Q: The target is a Bet v I/Major latex protein domain-containing protein from rosids, possibly a single domain of it: MALRKVETEIEIKAPAEKFYNIFKRQAHHVPNISSGSIQGVQVHEGDWETHGSIKSWNYSVGDEVGVFKEKVEYNDEKKSITLNGLEGDVFQYYKSFKPVYQFTQKDEGNIANLSIEYEKLTEDVAAPDKYVGLMVNIVKDLDAHFIKA

The starting design is a 93-residue minibinder: SRKLTEEEKKKITKKFNILIKEFIKMMSSGKEGKKLINEVLASPGVNSEDQFMATFKPLLFQLLRSFLKKNFPAEQMPFVNRLMVKFFQKLFQ

The predicted pose of the binder on its target:
């Protein structure tokens, strides 16, 4: 199957650096901030901060709960986090599944770019718009948290 | 994929509440609770109380999910998942 991408862009109010740093250094706090979307994050190899560490995410989206295990890449220059999918419930539908968060600081409002690069197992599999929506909800919960603090 | 009636939702909720009490009892006073604590302590990235709790939550959720999947038919699990997430949020709030 061909490699494909879905993406969206949303405005964020908090500094881009806060989003990048929570994913890079403090992912264990995400379940407390976005508890309707993420029920837990577990380190399997490495730690909370190291490029190439392996973590799993317990997530809920709509009526679905699942687990997603990934090998993380950080890009300090772009403030981007790439979650290279290894195992999980999404692999019932996709051969490959790679979510990316990128946070950009701007003078007139900061931006989160949210994307999933994927390959379908079969052509009747839907594009992963539902999981982009999950990423949006996480970022919105983080934004609300950072502004209130 | 079929919509549940309100009567079906009430029956599922009653069964869910009974199973949650069983799960809490199992985790509180049995070998399963001790096994969970030992698994958390053996996990990478657990060097503080905050990191312990951060790892405890996903492992507990995985056990709860597995327990509920064994006790409900697959077609009821979408509704059960909503109950489970709400319960889990309240448990740590």

Where do they meet?

A: The binder's third and fourth helices lie against target strands spanning Gln39 to Glu45 and Asn58 to Val67, with nearby loops and the helix carrying His28 and Asn32. Every structure and binding outcome here is computed, not measured. Each design is compared with the baseline, the best one so far.

Q: Would tyrosine in place of Phe88 make a stronger or a weaker candidate?

A: Weaker, the prediction suggests. On helix 4, tyrosine keeps phenylalanine's contact with target Gln39 and adds a hydrogen bond to its backbone. However, binder Pro58 and Arg82 lose their packing against target Gln42 and Asp63, respectively, which may outweigh the new bond.

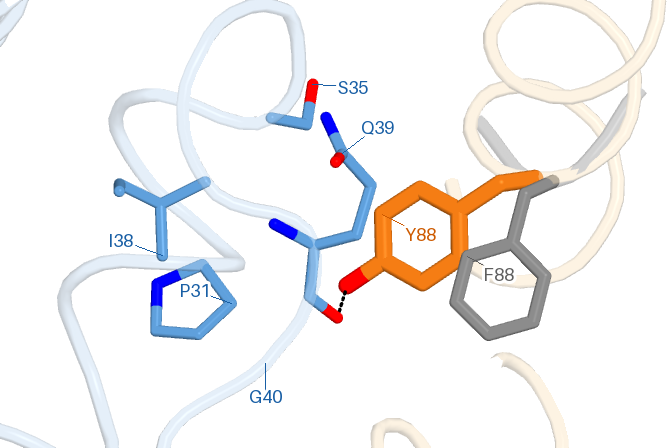
Tyrosine (orange) in place of Phe88 (gray), with target residues including Ser35 and Gln39 in blue. The close-ups each come from a single predicted structure, whose polar contacts are dashed; the text counts only contacts that most of the models share.

Q: Is the binder improved by serine in place of Gln51?

A: It appears not; predicted binding worsens. This helix 3 glutamine only grazes target Trp48, and the shorter serine makes no lasting contact. Even that light touch may be useful.

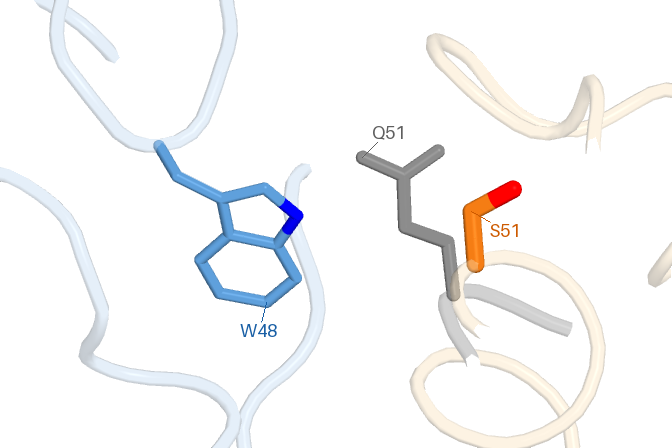
Serine in place of Gln51, with target Trp48.

Q: Does asparagine in place of Leu59 raise binding?

A: It doesn't; it lowers predicted binding. Leucine on helix 3 rests against target Gln42, whereas asparagine hydrogen-bonds to it. Gln42 also gains contact with binder Thr55 and loses it with Pro58. Nonpolar packing seems to serve better here than a polar bond, which must compete with water.

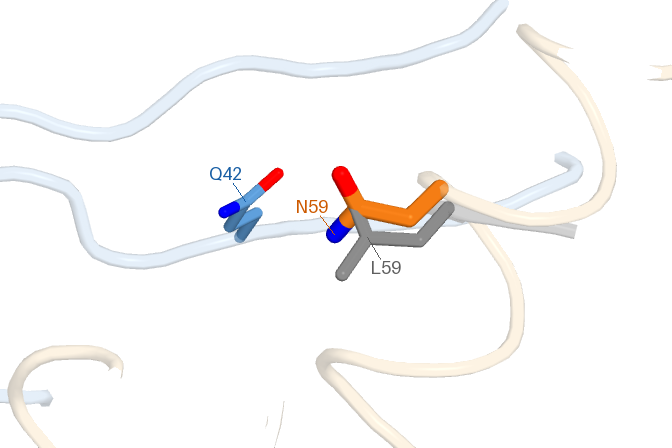
Asparagine in place of Leu59, with target Gln42.

Q: Does valine in place of Met84 reduce affinity?

A: Yes, computed affinity falls sharply. Methionine on helix 4 brushes target Val65, while valine has no stable partner. Binder Ala54 gains contact with target Trp48, but Pro58, Phe61 and Phe88 all lose target contacts. A short, branched side chain, less suited to a helix, may alter how both helices sit.

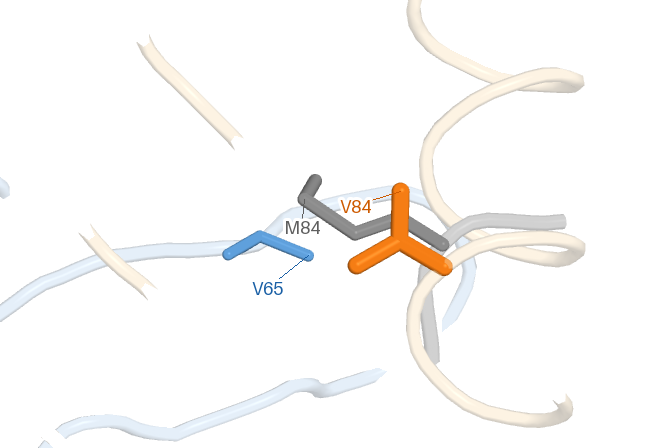
Valine in place of Met84, with target Val65.

Q: If the baseline acquires aspartate in place of Gln51, which way does binding move?

A: Downward, by the prediction. Like serine, aspartate gives up the faint contact with target Trp48. One is neutral and the other charged, so their shared shortness is the likelier cause.

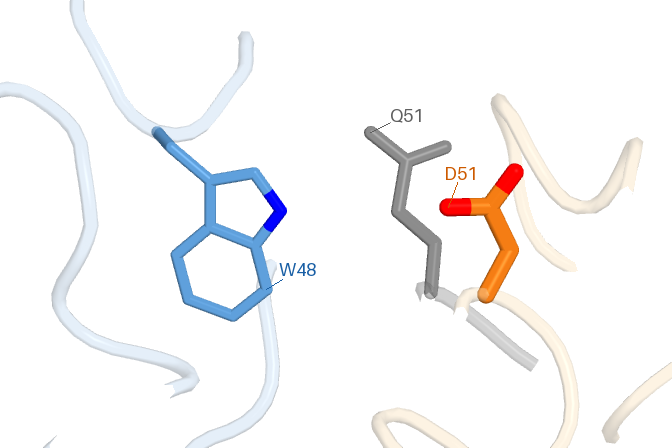
Aspartate in place of Gln51, with target Trp48.

Q: Does leucine in place of Phe61 strengthen binding?

A: No, modelled binding gets far weaker. The phenylalanine ring projects from helix 3 onto target Gln39, Asn58 and Val65. With leucine, the binder cannot be placed reliably, so its contacts are unknown. Leucine is hydrophobic too, which suggests that the flat ring matters.

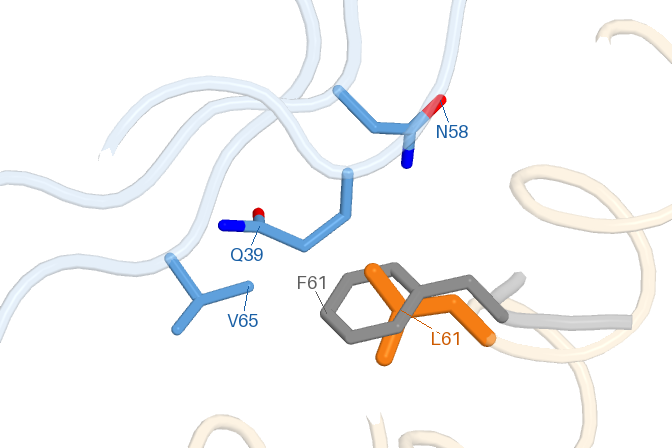
Leucine in place of Phe61, with target Gln39, Asn58 and Val65.

Q: Would glutamate in place of Arg65 give a stronger or a weaker candidate?

A: Much weaker, according to the prediction. This helix 3 arginine lies against target Val65, hydrogen-bonds to its backbone and forms a salt bridge with target Asp89. No dependable complex emerges with glutamate, which cannot donate that hydrogen bond and would probably repel Asp89.

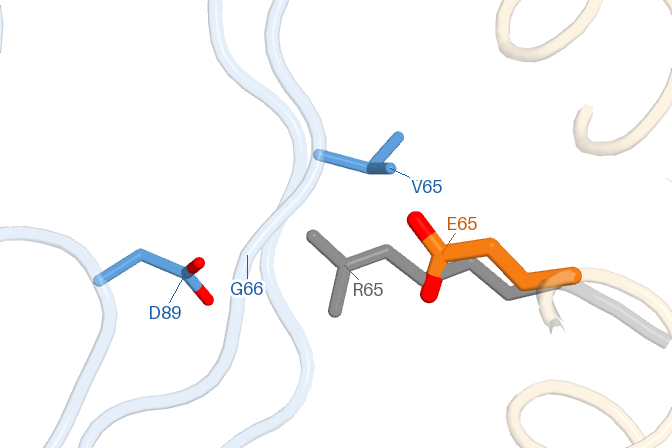
Glutamate in place of Arg65, overlaid on the baseline's pose, with target Val65, Gly66 and Asp89.

Q: Is the design improved by serine in place of Asn81?

A: It appears not; expected binding worsens greatly. From helix 4, asparagine hydrogen-bonds to the backbone of target Asp63 and touches target Val65. Serine leaves the binder's placement uncertain, perhaps because it is too short to do both jobs.

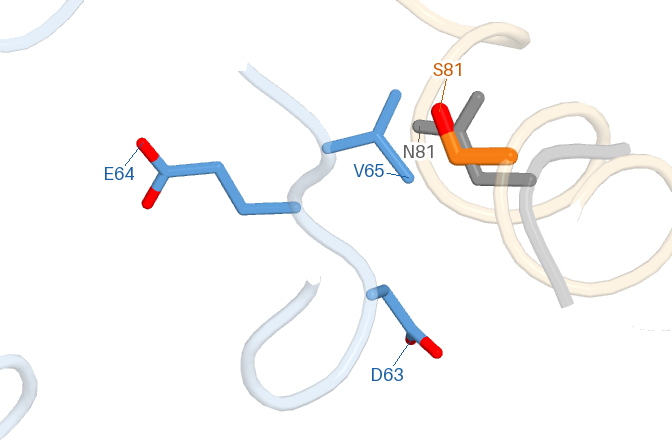
Serine in place of Asn81, with target Asp63, Glu64 and Val65.

Q: Does asparagine in place of Gln62 raise binding?

A: It does, by a large predicted margin. Glutamine on helix 3 only skims target Gln42 and Asn58, while asparagine hydrogen-bonds to Asn58. Being one carbon shorter apparently puts the amide at a suitable distance. This design becomes the baseline.

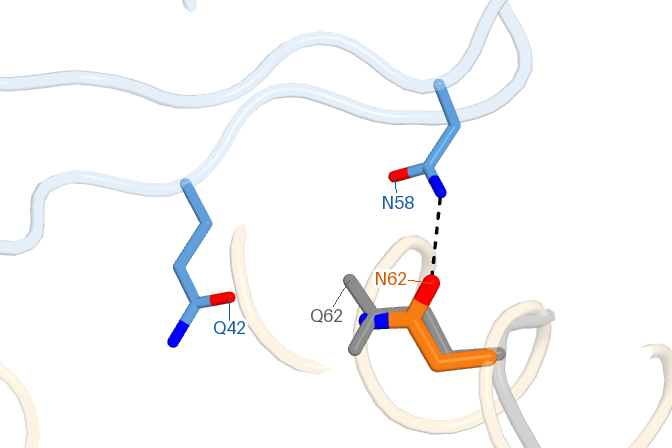
Asparagine in place of Gln62, with target Gln42 and Asn58.

Q: Does valine in place of Gln51 reduce affinity?

A: Yes, predicted affinity decreases. In the new baseline, Gln51 sits against target Trp48, which valine hardly reaches. The nearby binder loop also loses Pro44's contact with target Val43 and Gly45's backbone hydrogen bond to Trp48. Again, length seems to matter.

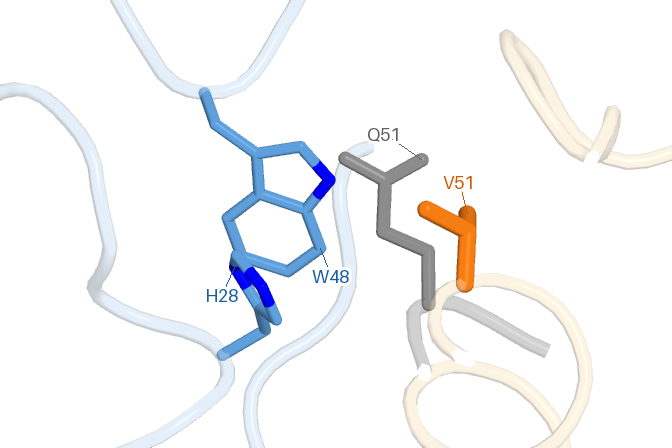
Valine in place of Gln51, with target His28 and Trp48.

Q: Suppose the baseline takes histidine in place of Phe61. Where does binding go?

A: Probably nowhere; the prediction stays flat. Histidine keeps the contact with target Gln39, hydrogen-bonds to Asn58 instead of packing there, and loses Val65. Given leucine's result on the earlier baseline, a flat ring looks like the important feature. Phe61 stays.

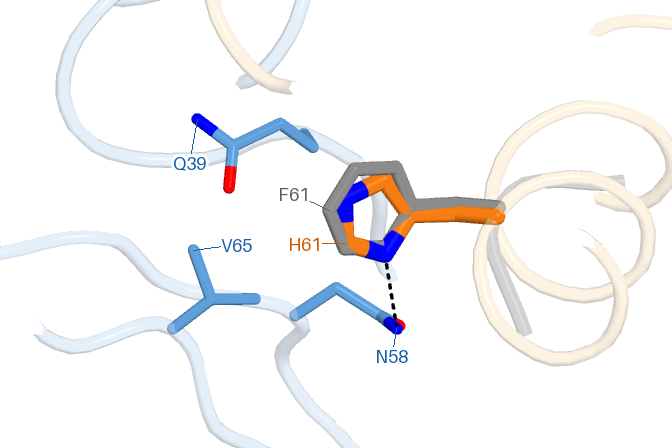
Histidine in place of Phe61, with target Gln39, Asn58 and Val65.

Q: Does alanine in place of Pro58 strengthen binding?

A: Yes, it strengthens modelled binding. Alanine retains proline's contacts with target Gly40 and Val41, though not Gln42, and binder Met84 loses target Val65. In return, binder Ala54 forms a backbone-to-backbone hydrogen bond with Val41, binder Ser43 hydrogen-bonds to Gln42, and binder Asp50 meets target His29. Removing the rigid proline may let helix 3 settle against the strand. This becomes the baseline, with Asn62 retained.

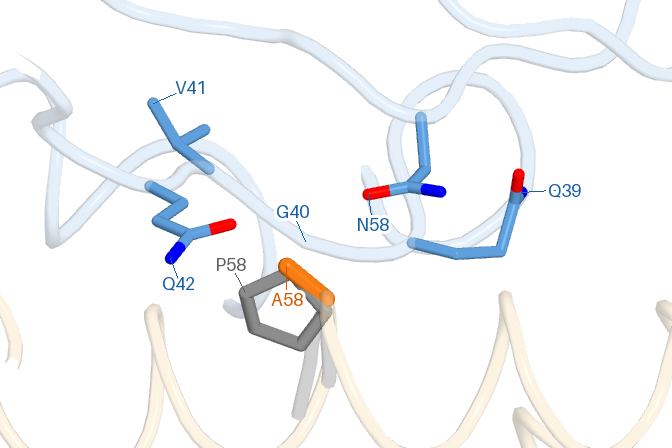
Alanine in place of Pro58, with target residues including Gly40, Val41 and Gln42.

Q: Would tryptophan in place of Ala54 make a stronger or a weaker candidate?

A: Weaker is the prediction. On helix 3, tryptophan still touches target His28 and adds Trp48, but the backbone bond to target Val41 disappears. Binder Ala58 and Met84 gain contacts, while Ser43, Asp50 and Gln51 lose some. The bulky ring may prevent a close backbone approach.

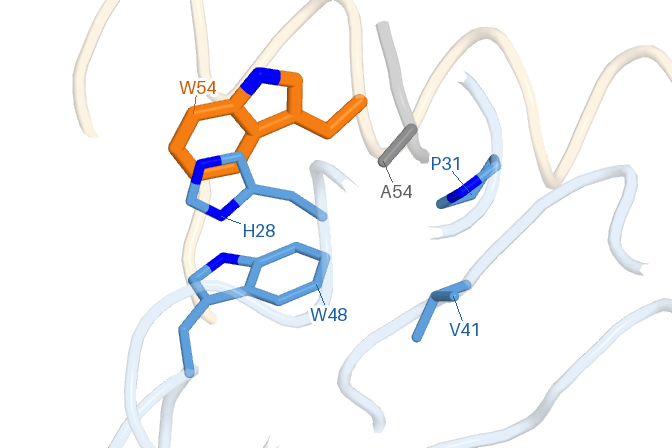
Tryptophan in place of Ala54, with target His28, Pro31, Val41 and Trp48.

Q: Is the binder improved by glutamate in place of Gln51?

A: It appears not; predicted binding is about the same. Glutamate lies against target His28 and Trp48 as glutamine now does, although binder Thr55 loses its backbone bond to target Val41. The two side chains are equally long, suggesting that reach counts more than charge. Gln51 stays.

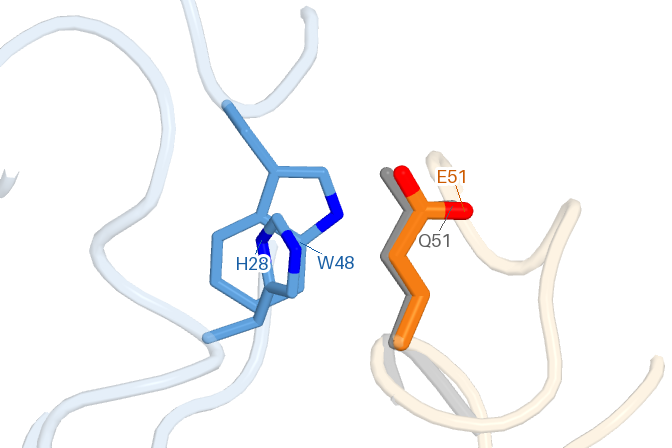
Glutamate in place of Gln51, with target His28 and Trp48.

Q: Does histidine in place of Asp50 raise binding?

A: It doesn't; computed binding is flat. Either side chain on helix 3 rests against target His29, so the negative charge seems dispensable. The baseline keeps Asp50.

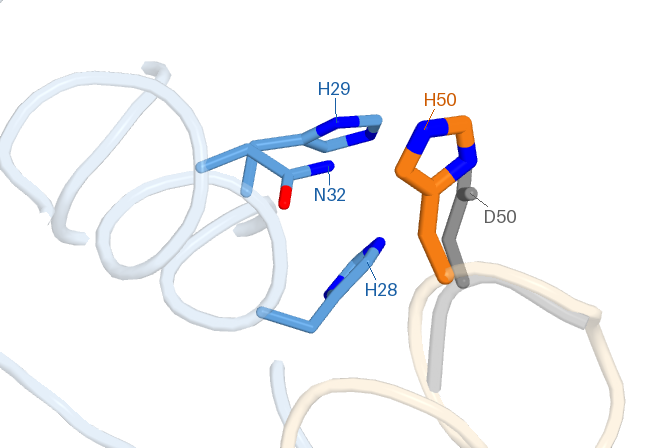
Histidine in place of Asp50, with target His28, His29 and Asn32.

Q: Which design is best overall?

A: The one with asparagine in place of Gln62 and alanine in place of Pro58, predicted to bind far better than the start: SRKLTEEEKKKITKKFNILIKEFIKMMSSGKEGKKLINEVLASPGVNSEDQFMATFKALLFNLLRSFLKKNFPAEQMPFVNRLMVKFFQKLFQ

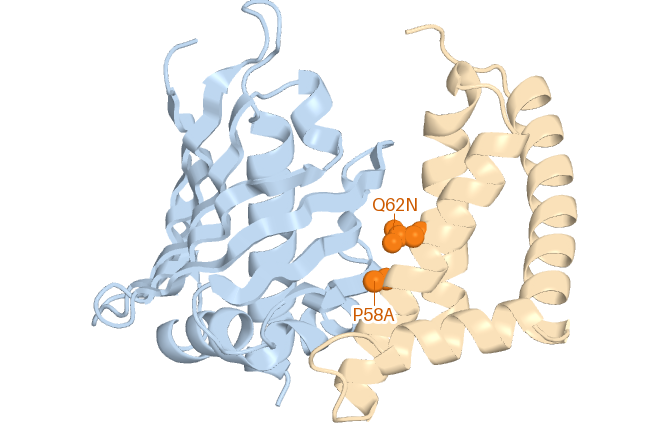
The final complex, with the target pale blue, the binder pale orange and the side chains that differ from the start as orange spheres.

Q: What does this target want from a binder?

A: The predictions favor a helix 3 that fits closely against the target strand around Val41, with small alanines at binder positions 54 and 58. Along that helix, they favor glutamine or glutamate at 51 to reach target Trp48, leucine at 59 against target Gln42, and a flat ring at 61 with asparagine at 62 to engage target Asn58. Arginine at 65 links target Val65 and Asp89.

On helix 4, they favor asparagine at 81 for the backbone of target Asp63, methionine over valine at 84, and phenylalanine over tyrosine at 88.

They disfavor shorter side chains at 51 and 81, bulk at 54, leucine at 61 and charge reversal at 65. An added hydrogen bond is no guarantee of better predicted binding, particularly when neighboring contacts are lost with it.